# Shaping a minibinder against a MarR family regulator

The target was a DNA-binding transcriptional regulator of the MarR family, from the Terrabacteria group, and the sequence used may represent one domain of it. Its site spanned helices and adjoining loops, mixing aromatic and aliphatic side chains with polar groups.

Target sequence: MLLGEINNKKEQVLEMLEQTLSEVYTKFKIHFYQEMFKKLNSRETSLTTVELFCVEIIHALKNPTVAEFANFINVSSPNAAYKVNSLIQKGYIEKVQSETDRREYHLHVTDKYYNYFNLSQKYVSTVVERAQEHFSAEQIEILDGILRDMSLELMHEVVIPPVEVN

Starting minibinder, 78 residues: SKEIAAEKGFLQLMMTLQMNANPKNFAEVQKAELDLFSATVDDDEERLEEAVKELAKDNPEIAEAFEEFKRAARAYRQ

The predicted pose of the binder on its target:
């Protein structure tokens, strides 16, 4: 096999993998928006679309301070605080005082959030259950190892703190 | 109501961005999603326009969804 043919095949495999990974990611995002549409249409929640995004981001950041949340979404601190206060008033978020710094408050999602939302994690669980039924135990173990290595080694600049509570 | 129509317009724009994602524009789509969200929180119309400008040039569905979002948002303010 000529060197040029090996490089072309390798490039094609990388393009296929990039397309496949992007499609899976995009399908998770589309499902998330479809679920938000269902919530808005059902009139079961009083949250605006922006507030729905805010509470999902706060959940994903694992108990951030208001300042950490504002910085993550690149908005002014007053506007971030206003959205947080609305979510607290509607019962989706609560402030919990830090045990190590009594001046510091962390934002926790409430049981009300889990009853009406948790949209992304619920679908991840559904897809994983389907994968466990569709693939062999050996295939699942290999996939988990690859995904773990991607998360820990290849995506090390994105930090997800391991939070045991909440 | 006009409030709900404005909320649906925003959500439709966000979903339209993702439905038009491909490997070539993937990064731009994800950035636009975040920029639209951030600009909406700050009520910054100039940042809203800038967030979708390049994608809207290349994608008529995104351009149309953005115009409908603006129309619904404008009607709500009246």
């Amino acid at each position: 096999m000529l060197l040029g043919e090996i490089n072309n095949k390798k490039e094609q495999v990388l393009e296929m993998l990039e397309q496949t990974l992007s499609e899976v990611y995009t399908k998770f995002k589309i499902h998330f928006y479809q679920e938000m549409f269902k919530k808005l249409n059902s009139r079961e929640t009083s949250l605006t679309t922006v507030e729905l995004f805010c509470v999902e981001i706060i959940h994903a950041l694992k108990n951030p301070t208001v300042a950490e949340f504002a910085n993550f979404i690149n908005v002014s601190s007053p506007n971030a605080a206003y959205k947080v206060n609305s979510l607290i008033q509607k019962g989706y978020i609560e402030k919990v005082q830090s045990e190590t710094d009594r001046r510091e408050y962390h934002l926790h999602v409430t049981d009300k959030y889990y009853n009406y939302f948790n949209l992304s994690q619920k679908y991840v669980s559904t897809v994983v259950e389907r994968a466990q039924e569709h693939f062999s135990a050996e295939q699942i173990e290999i996939l988990d190892g690859i995904l773990r290595d991607m998360s820990l080694e290849l995506m090390h600049e994105v930090v997800i703190p391991p939070v045991e509570v909440n | 109501s006009k409030e709900i129509a404005a909320e649906k317009g925003f959500l439709q724009l966000m979903m339209t961005l993702q439905m038009n994602a491909n490997p070539k524009n993937f990064a731009e789509v994800q950035k636009a999603e975040l920029d639209l969200f951030s600009a909406t929180v700050d009520d910054d119309e100039e940042r809203l326009e800038e967030a979708v400008k390049e994608l809207a040039k290349d994608n008529p569905e995104i351009a149309e969804a953005f115009e409908e979002f603006k129309r619904a948002a404008r009607a709500y303010r009246q």

Nothing was measured in a laboratory: all structures and effects on binding were a model's predictions. Each candidate was made from the parent, meaning the best design up to that point.

## The binder's second helix and its surroundings

The first candidate changed glutamine 12 to lysine, glutamine 30 to lysine and glutamate 33 to glutamine. Computed binding held level, and the parent stayed. Binder Lys12 only grazed target Phe37, where glutamine had packed. Binder positions 30 and 33 lost their hydrogen bond and salt bridge to target Lys29, while binder Lys30 and Gln18 gained hydrogen bonds to target Tyr25 and Thr26, respectively. Gains may have offset losses.

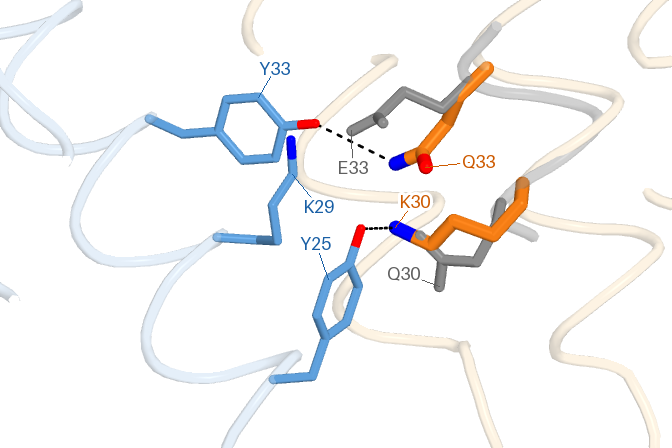
Glutamine 30 to lysine and glutamate 33 to glutamine, with old side chains gray, new ones orange, and target Tyr25, Lys29 and Tyr33 blue. Here and below, any dashes link polar atoms that lie close in one sampled model; the description keeps to bonds found in a majority of the models.

Proline 23 to leucine, phenylalanine 37 to histidine and valine 41 to glutamine together made the design far less likely to bind, by the model. In the parent, Pro23 had touched target Gln19, Val41 had met target Val75 and Asn79, and Phe37 had nestled among target Val50, Phe53, Cys54, Ile57 and Ile73. Polar replacements plausibly suited this largely greasy surface poorly, but the candidate could not be placed reliably.

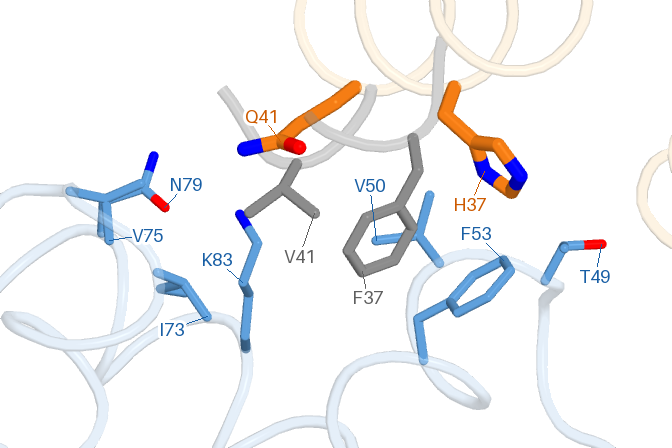
Phenylalanine 37 to histidine and valine 41 to glutamine, near target Val50, Phe53, Ile73 and Val75.

With lysine 8 to arginine, phenylalanine 26 to methionine and phenylalanine 37 to glutamine, computed binding went down sharply. Binder Lys8 had hydrogen-bonded to target Asn41, and binder Phe26 had rested against target Ser22 and Tyr25. No dependable complex emerged. An amide facing the nonpolar patch around target Phe53 could have been costly, though the mutations' effects could not be separated.

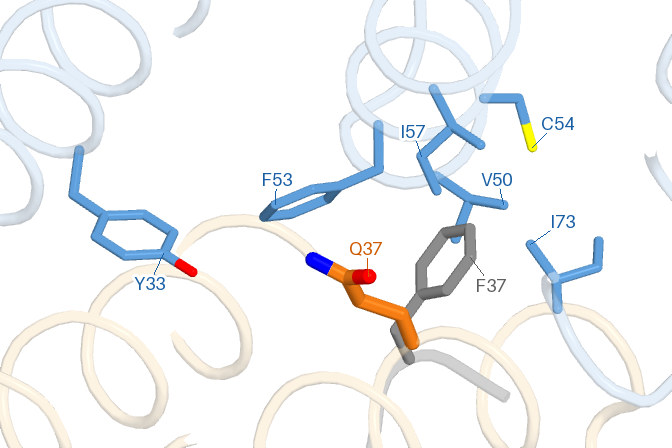
Phenylalanine 37 to glutamine, with target Val50, Phe53, Cys54, Ile57 and Ile73.

The next candidate combined phenylalanine 10 to glutamine, aspartate 42 to serine and arginine 47 to glutamine, and the model judged it less likely to bind. Binder Phe10 had covered target Thr49 and Phe53, binder Asp42 had hydrogen-bonded to target Ser76 and Asn79, and binder Arg47 had brushed target Asn74. The new arrangement was uncertain, so lost packing and lost hydrogen bonds were both possible causes.

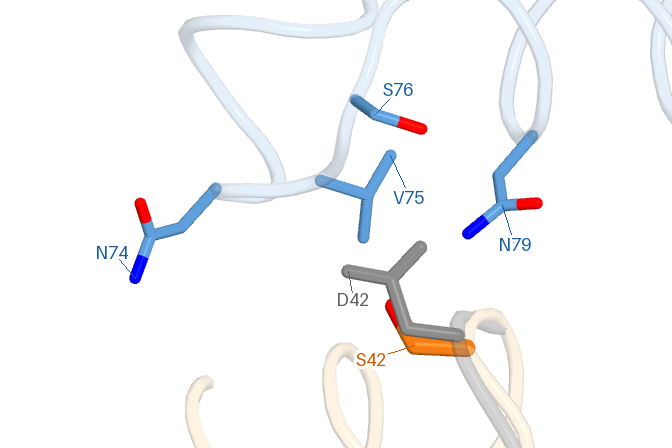
Aspartate 42 to serine, beside target Asn74, Val75, Ser76 and Asn79.

## Along the target helix from Ser22 to Tyr33

Mutating phenylalanine 26 to proline sent computed binding far down. The ring that had lain against target Ser22 and Tyr25 was gone, and the model found no convincing placement. Proline also lacks the backbone hydrogen used in helical bonding, so it may have disturbed the binder's second helix.

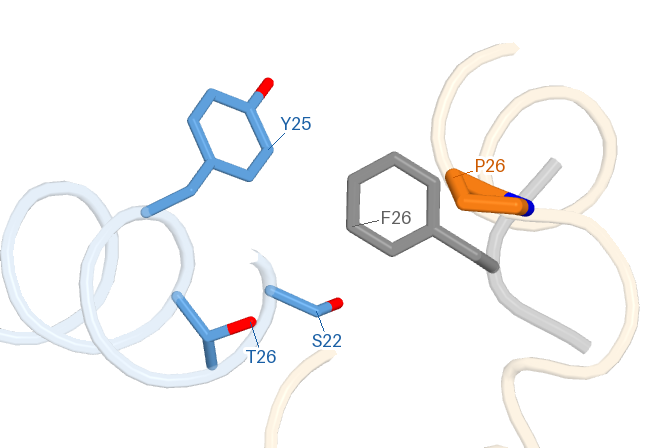
Phenylalanine 26 to proline, facing target Ser22, Tyr25 and Thr26.

Phenylalanine 26 to alanine lowered computed binding, though less severely than proline had. Again the binder's placement was unresolved. Because alanine sits comfortably in helices, this result suggested that the ring's packing against target Ser22 and Tyr25 mattered in itself.

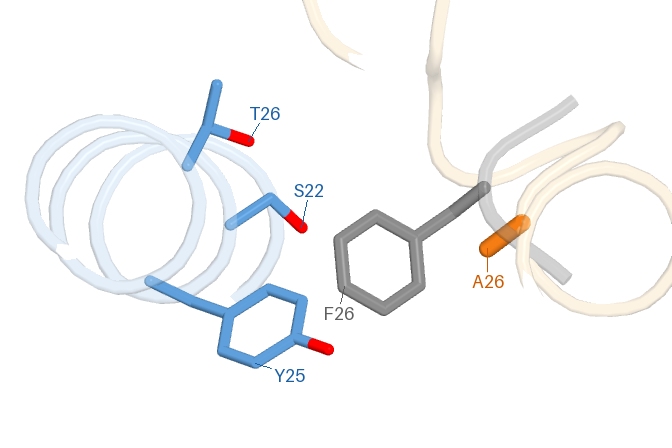
Phenylalanine 26 to alanine, facing target Ser22, Tyr25 and Thr26.

Changing glutamate 33 to proline left the design less likely to bind, by the model. Glutamate had formed a salt bridge with target Lys29 and a hydrogen bond with target Tyr33. No trustworthy structure showed what replaced them. Since the first candidate had tolerated glutamine here without the salt bridge, a distorted helix or the missing hydrogen bond seemed a likelier cause than lost charge. The starting design remained the parent.

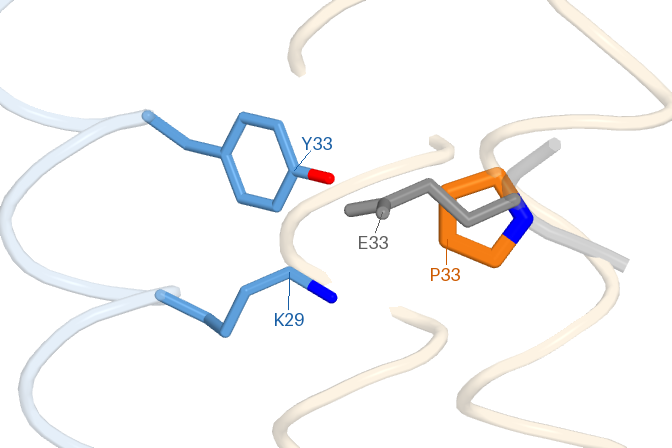
Glutamate 33 to proline, with target Lys29 and Tyr33.

## Around target Thr49 and Val50

When glutamate 7 to aspartate, valine 41 to isoleucine and aspartate 42 to glutamate were combined, computed binding went up, and this candidate became the parent. The shorter binder Asp7 kept hydrogen bonds to the side chain and backbone of target Thr49 and now packed against it too. Binder Ile41 retained target Val75 and exchanged Asn79 for Val50 and Lys83. Binder Glu42 still bonded to target Asn79 and the Ser76 backbone, but no longer to the serine's side chain. Isoleucine's extra carbon may have improved nonpolar packing, although no mutation was tested alone.

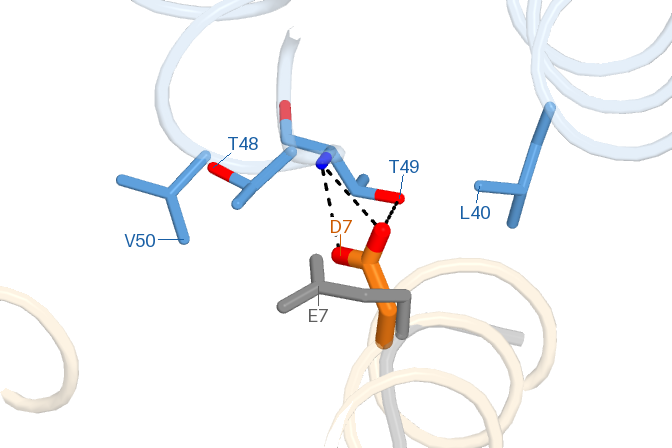
Glutamate 7 to aspartate, among target Leu40, Thr48, Thr49 and Val50.

Leucine 11 to phenylalanine made the design more likely to bind, by the model, and was carried forward. Both side chains lay against target Tyr33, Met36, Phe37 and Thr49, so new partners did not explain the gain. The larger, aromatic ring perhaps filled that space better. Meanwhile, binder Lys8 lost its hydrogen bond to target Asn41, and binder Met15 lost contact with target Phe37.

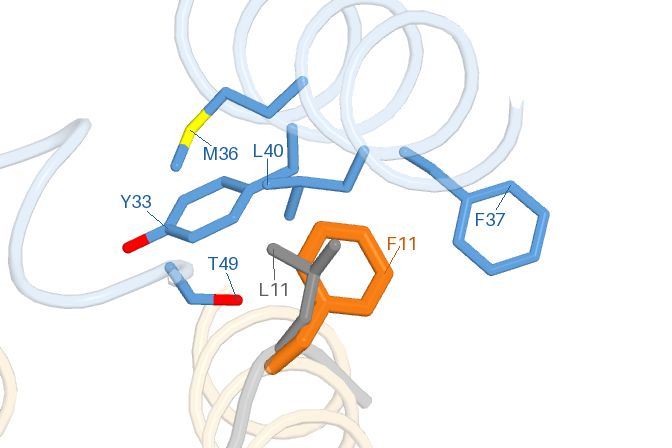
Leucine 11 to phenylalanine, among target Tyr33, Met36, Phe37, Leu40 and Thr49.

## Across the site from target Tyr25 to Ile73

A candidate carrying glutamine 30 to glutamate, glutamate 33 to glutamine and serine 38 to glycine was about as likely to bind as its parent, by the model, and was not kept. The salt bridge to target Lys29 moved from binder position 33 to Glu30, which also hydrogen-bonded to target Tyr25. Glycine gave up serine's hydrogen bond to the backbone of target Ile73, while binder Leu34 gained contact with that residue.

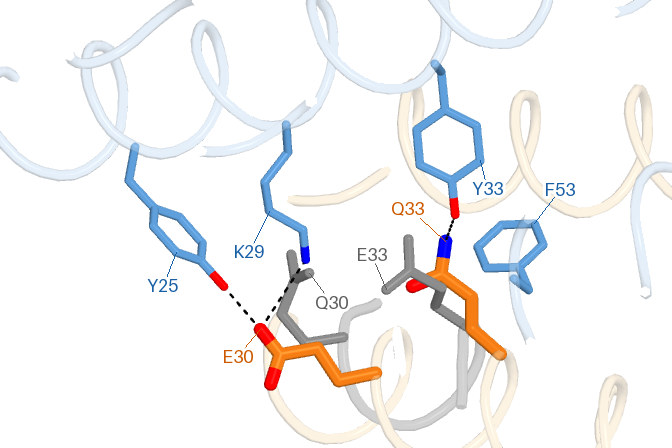
Glutamine 30 to glutamate and glutamate 33 to glutamine, with target Tyr25, Lys29, Tyr33 and Phe53.

After methionine 14 to isoleucine, methionine 19 to isoleucine and isoleucine 41 to asparagine, computed binding fell steeply. In the parent, Met14 had leaned on target Tyr33 and Phe53, Met19 on target Ile30, and Ile41 on target Val50, Val75 and Lys83. The candidate had no reliable placement. As with glutamine earlier, a polar residue at binder position 41 may have been unwelcome, but branched isoleucines might also have fitted worse than flexible methionines.

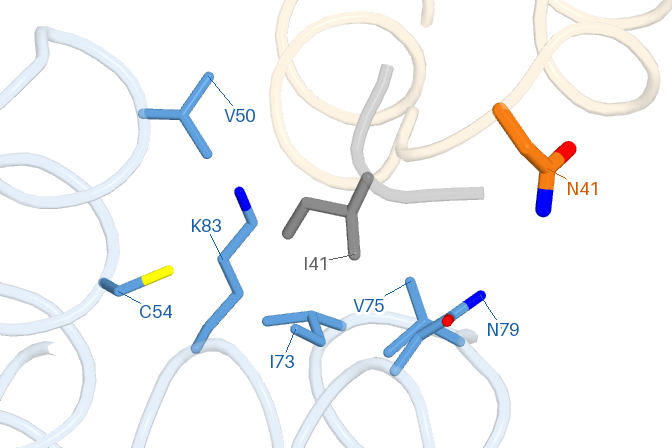
Isoleucine 41 to asparagine, with the candidate laid onto the parent's pose near target Val50, Val75 and Lys83.

Phenylalanine 26 to isoleucine brought computed binding down. The new side chain made no lasting contact where the ring had met target Ser22 and Tyr25, and binder Gln30 lost its contacts with target Tyr25 and Lys29. Hydrophobicity alone was apparently insufficient here, and the ring's reach or flat shape probably counted.

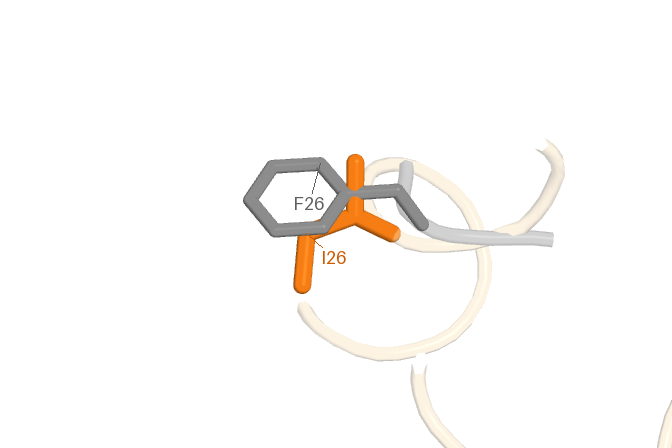
Phenylalanine 26 to isoleucine, with the parent laid onto the candidate's pose.

With serine 38 to glycine alone, computed binding was essentially unchanged, so serine stayed. The hydrogen bond to the backbone of target Ile73 again disappeared, and binder Leu34 again settled against that isoleucine. Either the bond contributed little or the new packing compensated.

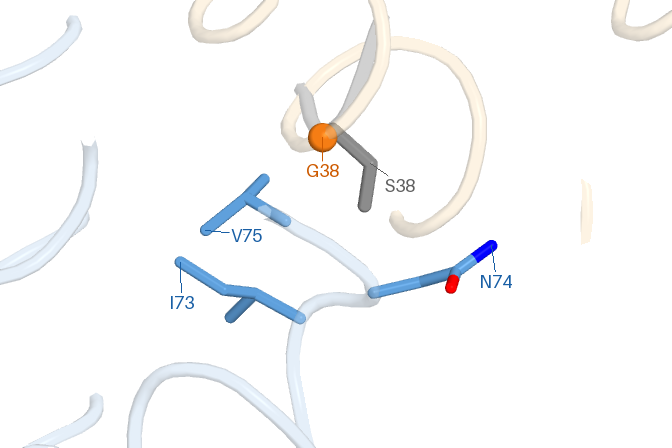
Serine 38 to glycine, beside target Ile73, Asn74 and Val75.

Glutamine 30 to glutamate and glutamate 33 to glutamine, now joined by phenylalanine 37 to leucine, raised computed binding and gave a new parent. Binder Glu30 and Gln33 hydrogen-bonded to target Tyr25 and Tyr33, respectively, and neither bonded to target Lys29. Binder Leu37 kept target Val50 and Phe53 but gave up Cys54, Ile57 and Ile73, the last of which binder Leu34 picked up. The mutations at 30 and 33 had brought no gain alongside the neutral glycine, which pointed toward leucine, although it was never tried alone. A smaller but still nonpolar side chain may have let the helix seat more comfortably.

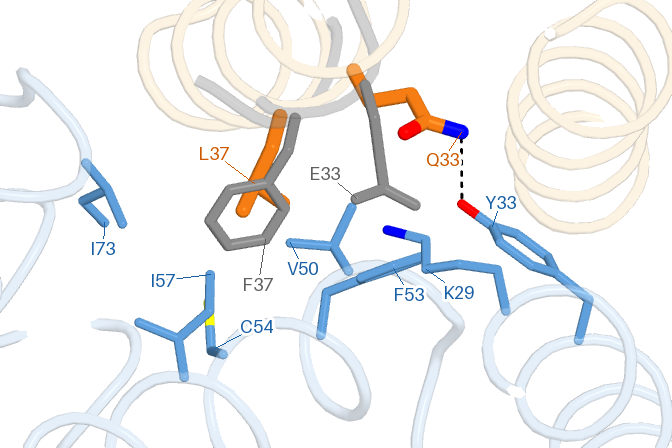
Phenylalanine 37 to leucine and glutamate 33 to glutamine, with target Lys29, Tyr33, Val50, Phe53 and Ile73.

Combining isoleucine 4 to leucine, methionine 19 to leucine and serine 38 to glycine left computed binding about where it was, and the parent was retained. Neither residue at binder position 4 engaged the target steadily, and Leu19 touched target Ile30 as methionine had. Glycine once more removed the hydrogen bond to target Ile73, while binder Leu34 gained contact with target Phe72.

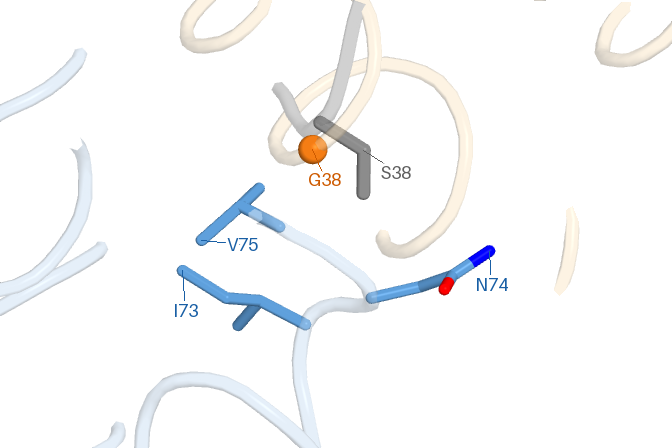
Serine 38 to glycine in this candidate, near target Ile73, Asn74 and Val75.

## The whole interface

The best design carried Asp7, Phe11, Glu30, Gln33, Leu37, Ile41 and Glu42. By the model, it was far more likely to bind than the starting design, and its interface was predicted with confidence.

Final sequence: SKEIAADKGFFQLMMTLQMNANPKNFAEVEKAQLDLLSATIEDDEERLEEAVKELAKDNPEIAEAFEEFKRAARAYRQ

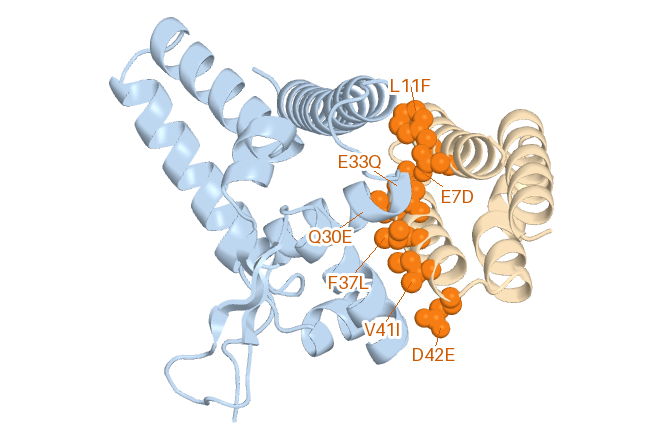
The final complex, with the target pale blue, the binder pale orange and side chains that differ from the start as orange spheres.

The predictions favored nonpolar packing from the binder's first two helices. Phenylalanine was preferred over leucine at binder position 11, against target Tyr33, Met36 and Phe37, and over alanine, isoleucine or proline at 26, against target Ser22 and Tyr25. Binder Phe10, Leu37 and Ile41 covered the patch around target Val50, though their support came from combined mutations.

Around this packing, the favored design offered hydrogen-bonding side chains: Asp7 for target Thr49, Glu30 and Gln33 for target Tyr25 and Tyr33, and Glu42 for target Ser76 and Asn79. A salt bridge to target Lys29 and the hydrogen bond from binder Ser38 appeared dispensable. The predictions argued against proline at binder positions 26 and 33, against giving up the ring at 26 and, less directly, against polar side chains at 10, 37 and 41.